# Side-chain chemistry in a minibinder against a Marinicella dTTP/UTP pyrophosphatase

A binder that lies between two strands of its target must satisfy backbone hydrogen bonds on both edges while fitting its side chains to a mixture of nonpolar and charged neighbours. The dTTP/UTP pyrophosphatase of Marinicella posed this problem for a 63-residue minibinder. All structures and outcomes described here were computed from models of the interface, and none was measured.

Target sequence: MLASASPRRKQLLEQLGWQVQVQAVDIDETPYPNEPADQYCHRMSIEKAEAAQVQVSIKWPILTADTTVVHHDRILGKPQSVDEAFAVLNQLSGSSHQVYTAVTVVYLGKVHSLMNRSDVKFAKINEAQIHAYIATGEPMDKAGSYGIQGYAAMWIEHISGSYSGIMGLPLFETSQLLNKLDIISPLDVLKTL

Starting binder: QEYSEEEMRELDEAMDRFIAKRAKAGADPEKRKEALREFREELARFAKRKGFDYFRGPLSLVF

The predicted pose of the binder on its target:
Amino acid sequence: MLASASPRRKQLLEQLGWQVQVQAVDIDETPYPNEPADQYCHRMSIEKAEAAQVQVSIKWPILTADTTVVHHDRILGKPQSVDEAFAVLNQLSGSSHQVYTAVTVVYLGKVHSLMNRSDVKFAKINEAQIHAYIATGEPMDKAGSYGIQGYAAMWIEHISGSYSGIMGLPLFETSQLLNKLDIISPLDVLKTL
Amino acid sequence: QEYSEEEMRELDEAMDRFIAKRAKAGADPEKRKEALREFREELARFAKRKGFDYFRGPLSLVF
């Protein structure tokens, strides 16, 4: 629910050297009719950033991200039930899908965004394996009903794109956005020289 | 663990000084470089007091 990708994103940002403070915003996450998944992902990232600017200081970076799983042009959200998780995992079995993650950074009133698209291919998964995976609880708070860092890794046959993007925060794109903040880059304030 | 309110106030004040010096510098490249150098020195001192190897800038992650 609220804790879906947030802990992973926090850890990844800390890996890049930031001191992370977590904030919640409340926005309307309803897709527009026939909205392409990549446009939806980007729009969510932007709208979260806009909402956050009224709640937190804009002197230091605000970062938002949104991750959208797409199969056959359909957005696969977090499952609302065990039955939905099963249907989604059965659909992804032996098939390829896309994971989009949009990242937006707001700093001193300027907004910058980047998007990563990754393609993921699942091996065929039998129904007993799907039931066992759902029983772990791991799928229930994740878009597409799976997490790449958990048991579902056993079924990922191929990835093209960003591993960290599939986790929820593409580190290359994030680094590009944050490097534009010359004045506060962690590596620019040297201790080790 | 998050920076304390006092630590955030210190960082905000450093940012305010930087913004003011940057505004006073206008387009003058030498004055802009000096403003940035002074700001980075403030951040480095803060990092040293925290025991960090380098400054860890505060960042708000929104969900």
């Amino acid at each position: 629910m609220l804790a879906s990708a947030s802990p992973r994103r926090k850890q990844l940002l800390e890996q890049l050297g930031w001191q992370v403070q977590v904030q919640a915003v409340d926005i309307d996450e309803t897709p527009y009719p026939n909205e392409p998944a990549d446009q939806y992902c980007h729009r969510m990232s932007i709208e979260k950033a806009e909402a956050a600017q009224v709640q937190v200081s804009i002197k230091w970076p605000i970062l938002t991200a949104d991750t959208t799983v797409v199969h056959h042009d359909r957005i696969l959200g977090k499952p609302q039930s065990v039955d939905e998780a099963f249907a989604v995992l059965n659909q992804l079995s032996g098939s390829s899908h896309q994971v989009y993650t949009a990242v937006t950074v707001v700093y001193l009133g300027k907004v910058h965004s980047l998007m990563n698209r990754s393609d993921v291919k699942f091996a065929k998964i039998n129904e007993a394996q799907i039931h066992a995976y759902i029983a772990t609880g791991e799928p229930m708070d994740k878009a597409g009903s799976y997490g790449i860092q958990g048991y579902a890794a056993m079924w990922i046959e191929h990835i093209s794109g960003s591993y960290s993007g599939i986790m929820g925060l593409p580190l290359f794109e994030t680094s590009q956005l944050l490097n534009k903040l010359d004045i506060i880059s962690p590596l620019d304030v040297l201790k080790t020289l | 663990q998050e920076y304390s309110e006092e630590e955030m106030r210190e960082l905000d004040e450093a940012m305010d000084r930087f913004i003011a010096k940057r505004a006073k510098a206008g387009a003058d490249p030498e004055k802009r470089k000096e403003a940035l150098r002074e700001f980075r020195e403030e951040l480095a001192r803060f990092a040293k007091r925290k025991g960090f190897d380098y400054f860890r800038g505060p960042l708000s992650l929104v969900f």

In the starting design, binder residues 57–63 formed a strand that paired with target residues 19–25 on one side and 61–63 on the other. The binder's first helix lay against the target's Lys59 and Trp60. Each mutant was made from the running best, initially this design, and compared with it.

## Pro58→Ser/Leu61→Arg

Under Pro58→Ser/Leu61→Arg, interaction with the target was predicted to be strongly disfavoured. No reliable pose emerged. Binder Pro58 had rested on the target's Trp60, and binder Leu61 among its Arg9, Lys10, Leu13 and Val20. Arginine may have been repelled by the basic pair, although the loss of proline could also have mattered.

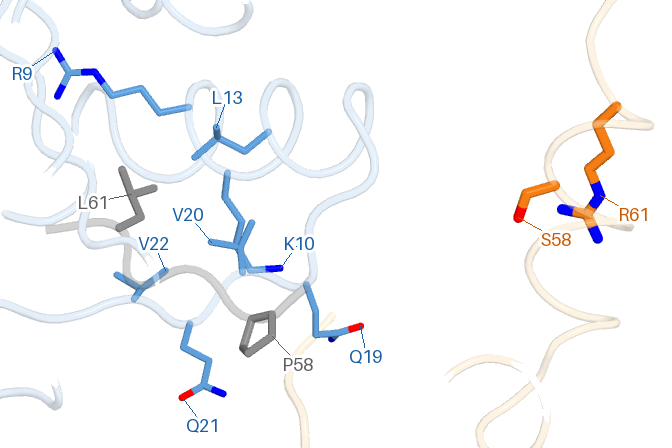
Leu61→Arg and Pro58→Ser laid onto the earlier pose near target Arg9, Lys10, Leu13 and Val20, with old side chains gray, new ones orange and target residues blue. Dashes in these pictures mark polar contacts in a single prediction; the description keeps to bonds found in a majority of the models.

## Gln1→Asp/Phe39→His

With Gln1→Asp/Phe39→His, the binder was expected to bind about as strongly as before. Asp1 kept the backbone hydrogen bond to target Gln19, which needs no particular side chain. Phe39 had only grazed the target's Trp60 and Ile183, whereas His39 leaned on its Ile184. Neither mutation was retained.

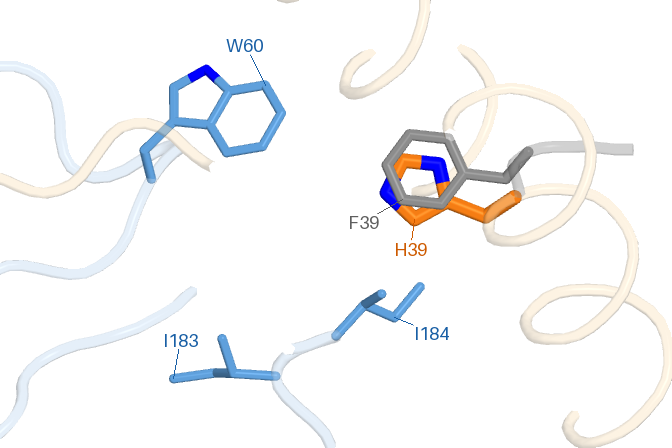
Phe39→His beside target Trp60, Ile183 and Ile184.

## Phe52→Asn/Phe55→Ile/Leu61→Met

The Phe52→Asn/Phe55→Ile/Leu61→Met mutant was a far weaker predicted hit than the running best. Its position on the target was uncertain. Phe52 had made no lasting contact, but Phe55 had covered target Trp60. Leu61 had now been replaced in both mutants that lost their pose, suggesting that its branched shape mattered, though neither isolated it.

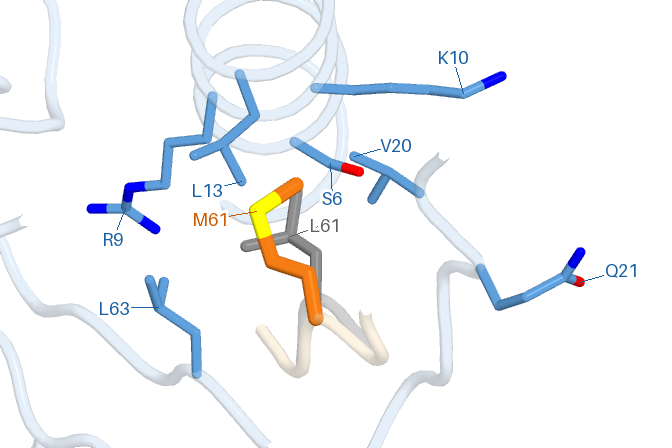
Leu61→Met among target Arg9, Lys10, Leu13 and Val20.

## Tyr54→Thr/Pro58→His

For Tyr54→Thr/Pro58→His, binding was expected to be weaker than the running best's. Tyr54 had lain against the target's Gly17 and Pro186, and the smaller threonine found no stable partner. His58 still met target Trp60, but binder Phe55 no longer did. Reduced nonpolar contact around this loop was a plausible cause.

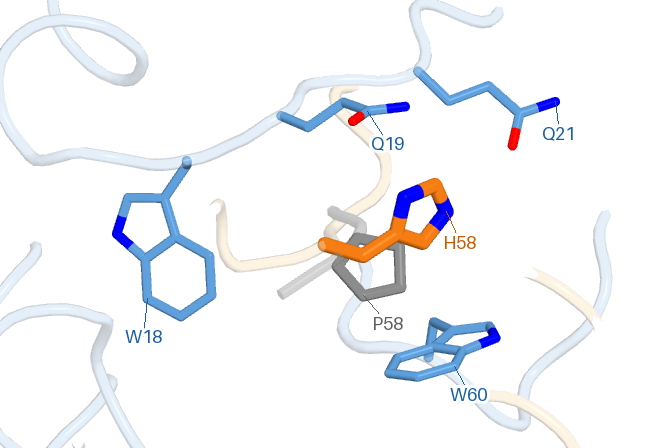
Pro58→His near target Trp18, Gln19, Gln21 and Trp60.

## Leu59→Tyr/Phe63→Glu

Under Leu59→Tyr/Phe63→Glu, the modelled interaction was disfavoured. Both positions kept their backbone pairing. Tyr59 retained the target's Trp18 and Pro61 and reached Ile183, but lost Leu13, Leu63 and Leu178, perhaps because its ring fitted this hydrophobic pocket poorly. Glu63 gave up phenylalanine's contacts, including target Leu2 and Val22, and formed a salt bridge with target Arg9 that did not rescue the mutant.

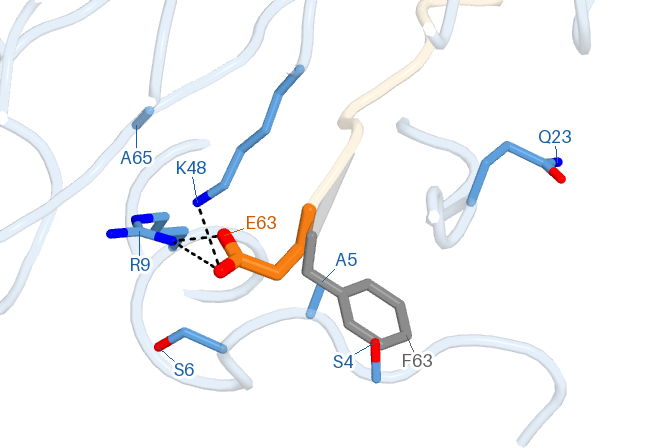
Phe63→Glu near target Ser4, Ala5, Ser6 and Arg9.

## Tyr3→Ser/Leu43→Met/Tyr54→Trp

Carrying Tyr3→Ser/Leu43→Met/Tyr54→Trp, the binder was predicted to bind much less strongly. It had no dependable placement. Tyr3 had touched the target's Gln19 and Tyr54 its Gly17 and Pro186, while Leu43 had merely brushed its Trp60, Ile183 and Ile184. These modest contacts did not explain so large a loss.

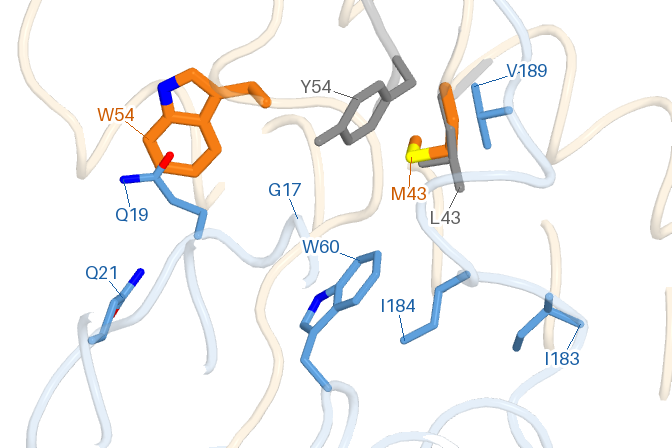
Tyr54→Trp and Leu43→Met laid onto the earlier pose near target Gly17, Trp60, Ile183 and Ile184.

## Asp16→Tyr/Arg56→Thr

Asp16→Tyr/Arg56→Thr gave a weaker predicted hit than the running best. Tyr16 still touched target Lys59 but could not reproduce aspartate's salt bridge. Position 56 moved from the target's Gly17 to its Ile184 and Val189, and the binder's N-terminus let go of target Gln19 and Gln21. Either the lost charge pair or this rearrangement could have been responsible.

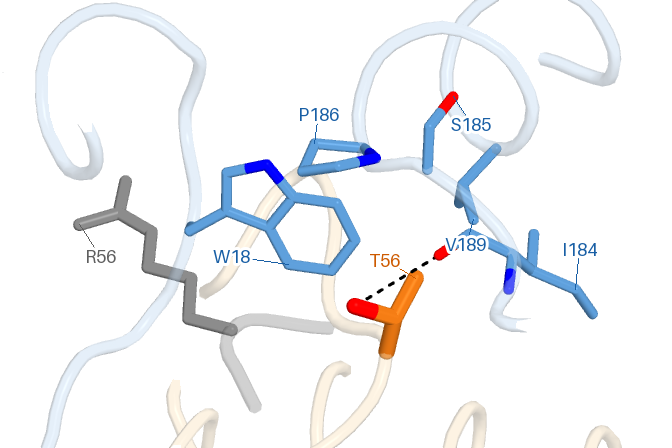
Arg56→Thr, with the old binder laid onto the new pose, near target Ile184, Pro186 and Val189.

## Leu36→Val/Leu43→Arg

For Leu36→Val/Leu43→Arg, we expected binding far weaker than the running best's. The complex could not be modelled with confidence. Leu36 had made no persistent target contact and Leu43 only marginal ones. Since methionine at 43 had also accompanied a lost pose, the leucine may have supported the binder's own fold, but the contacts could not establish this.

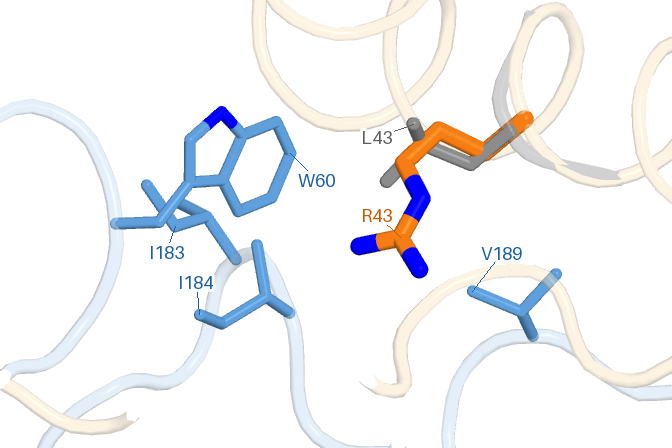
Leu43→Arg laid onto the earlier pose near target Trp60, Ile183, Ile184 and Val189.

## Gly57→Val/Phe63→Gln

Under Gly57→Val/Phe63→Gln, interaction was predicted to be favoured, and this mutant became the running best. Gly57 had offered only backbone pairing with target Gln19. Valine, which suits β-strands, extended the pairing to target Gly17 and settled against Trp18 and Pro186. Gln63 exchanged aromatic contacts for hydrogen bonds to the target's Ser6 and Arg9. A ring was therefore dispensable there, although the gain could not be assigned to either mutation.

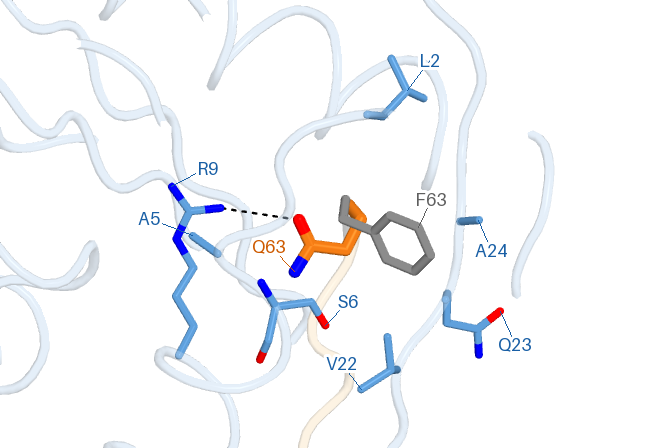
Phe63→Gln near target Leu2, Ser6, Arg9 and Val22.

## Met15→Tyr/Phe55→Pro/Ser60→Asn

With Met15→Tyr/Phe55→Pro/Ser60→Asn, the binder was expected to bind less strongly. Tyr15 added the target's Pro61 and Tyr107 to methionine's partners, Lys59 and Trp60. Asn60 kept serine's strand pairing and also touched target Trp60, while Pro55, like phenylalanine, met target Val189. Elsewhere, binder Arg22 lost target Leu108 and binder Leu36 lost target Asp182. Proline might have constrained the loop, but the contacts gave no clear cause.

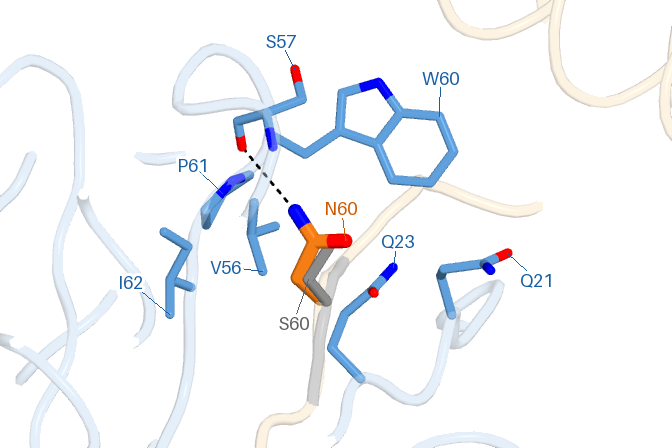
Ser60→Asn near target Gln23, Trp60, Pro61 and Ile62.

## Met15→Tyr/Arg22→Tyr

The Met15→Tyr/Arg22→Tyr mutant was a weaker computed hit than the running best. Both tyrosines kept their predecessors' packing partners, the target's Lys59 and Trp60 for position 15 and its Leu108 for position 22. Removing arginine also took a positive charge away from target Lys110. Binder Leu11, however, lost contact with target Trp60, hinting that the two rings together had unsettled the helix.

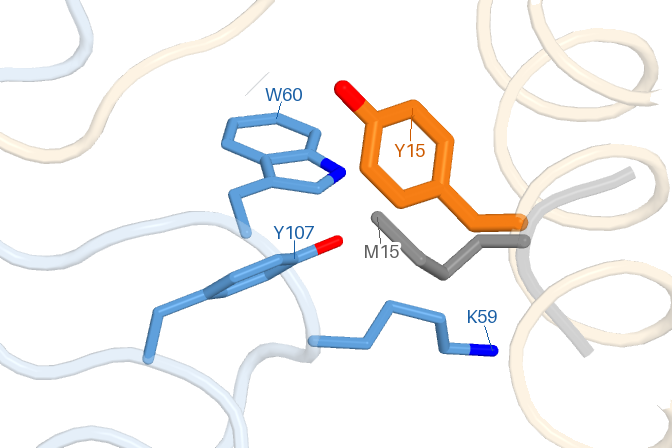
Met15→Tyr beside target Lys59, Trp60 and Tyr107.

## Arg22→Tyr/Arg40→Ala/Ser60→Asn

For Arg22→Tyr/Arg40→Ala/Ser60→Asn, expected binding was on par with the running best's, and the mutant was set aside. Tyr22 hydrogen-bonded to target Asp182, and Asn60 reached beyond serine to bond with the target's Gln23 and the backbone of its Pro61. Ala40 kept target Ile184 but lost arginine's contact with target Asp188. Gains and losses may have cancelled.

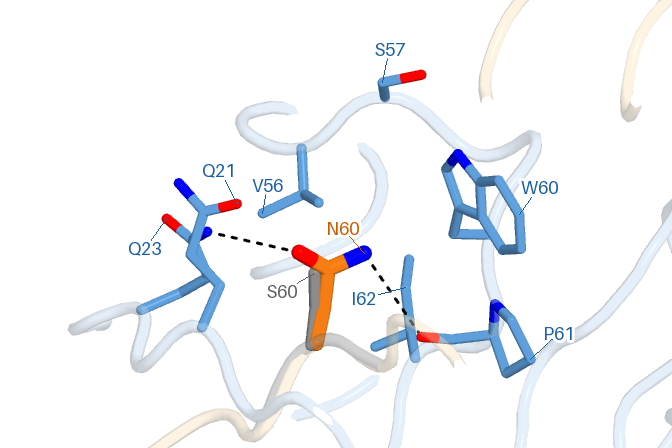
Ser60→Asn near target Gln23, Val56, Pro61 and Ile62.

## Leu36→Arg/Ser60→Asn

Under Leu36→Arg/Ser60→Asn, the modelled interaction was favoured, and both mutations were carried forward. Leu36 had by now come to rest on the target's Asp182 and Ile184. Arginine preserved those contacts and added a salt bridge to Asp182 and a hydrogen bond to its backbone. Asn60 again bonded to target Gln23, while binder Gln63 lost its bond to target Arg9. Because Asn60 had also appeared in weaker and neutral mutants, the new charge pair was the likelier contributor, though it was not tested alone.

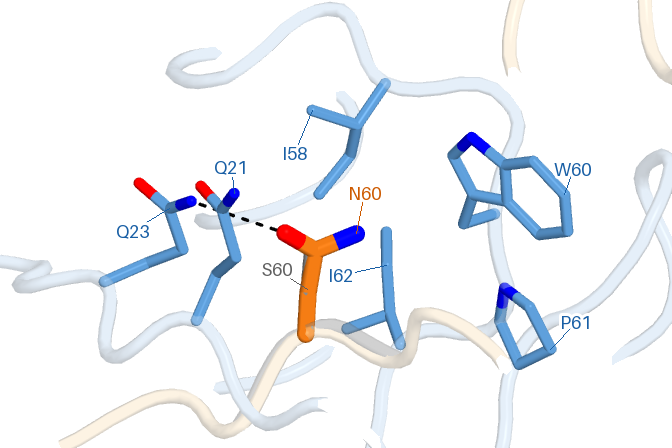
Ser60→Asn near target Gln21, Gln23, Pro61 and Ile62.

## Met15→Tyr/Arg56→Lys/Leu59→Ile

With Met15→Tyr/Arg56→Lys/Leu59→Ile, the binder was predicted to bind more strongly, and it became the running best. Leu59 had been touching the target's Trp18 and Pro61, and the β-branched isoleucine also reached Val20 and Leu63, apparently filling the pocket better. Tyr15 gained a hydrogen bond to the backbone of target Trp60, absent from the earlier, weaker Tyr15 mutants, so its value may have depended on context. Lys56 stayed against target Gly17, Trp18 and Gln19 but lost arginine's salt bridge to target Glu14. The individual contributions remained unresolved.

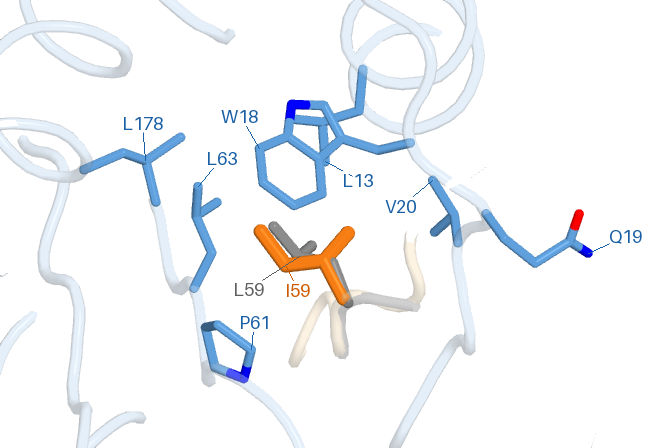
Leu59→Ile among target Trp18, Val20, Pro61 and Leu63.

## Glu2→Ser/Glu42→Asp/Lys48→Arg

Glu2→Ser/Glu42→Asp/Lys48→Arg gave a predicted hit comparable to the running best. None of the original residues had engaged the target consistently. Ser2 skimmed target Gln19, Asp42 remained uninvolved and Arg48 met target Leu193. These positions seemed peripheral, and the mutations were not kept.

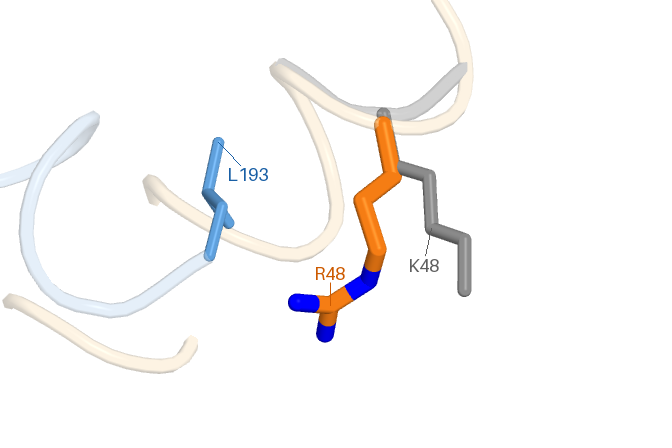
Lys48→Arg beside target Leu193.

## The resulting design

The best design overall carried Met15→Tyr/Leu36→Arg/Arg56→Lys/Gly57→Val/Leu59→Ile/Ser60→Asn/Phe63→Gln. Its interface was modelled with confidence, and its predicted binding was far better than the starting design's.

Final binder: QEYSEEEMRELDEAYDRFIAKRAKAGADPEKRKEARREFREELARFAKRKGFDYFKVPINLVQ

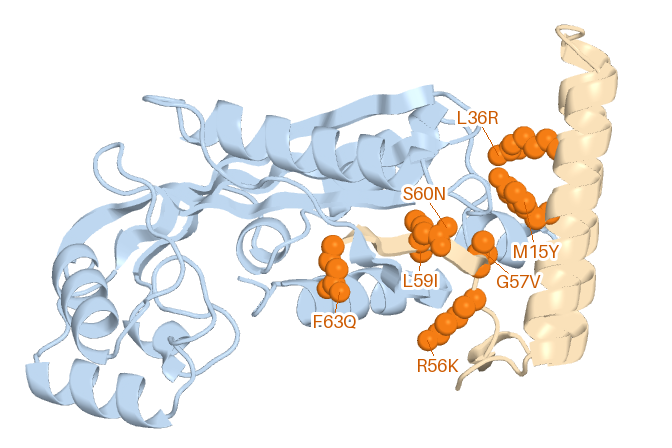
The final complex, with the target pale blue, the binder pale orange and side chains that differ from the start as orange spheres.

## What the target asked of a binder

The predictions favoured a strand paired on both edges, with branched aliphatic side chains at binder positions 57, 59 and 61. Valine covered the target's Trp18 and Pro186, isoleucine fitted among its Trp18, Val20, Pro61 and Leu63, and leucine lay between its Leu13 and Val20. Neutral amides at binder positions 60 and 63 offered hydrogen bonds to target Gln23 and Ser6, respectively.

Outside the strand, the favoured designs surrounded target Trp60 with binder Leu11, Pro58 and methionine or tyrosine at 15. They also matched target charges, setting binder Asp16 against Lys59 and, later, binder Arg36 against Asp182.

The predictions argued most strongly against mutants that replaced binder Leu61 or Leu43, and also against those that replaced Asp16, Tyr54, Phe55 or Pro58, or combined tyrosine at 59 with glutamate at 63. Since every mutant carried several mutations, these preferences for single positions remained inferences.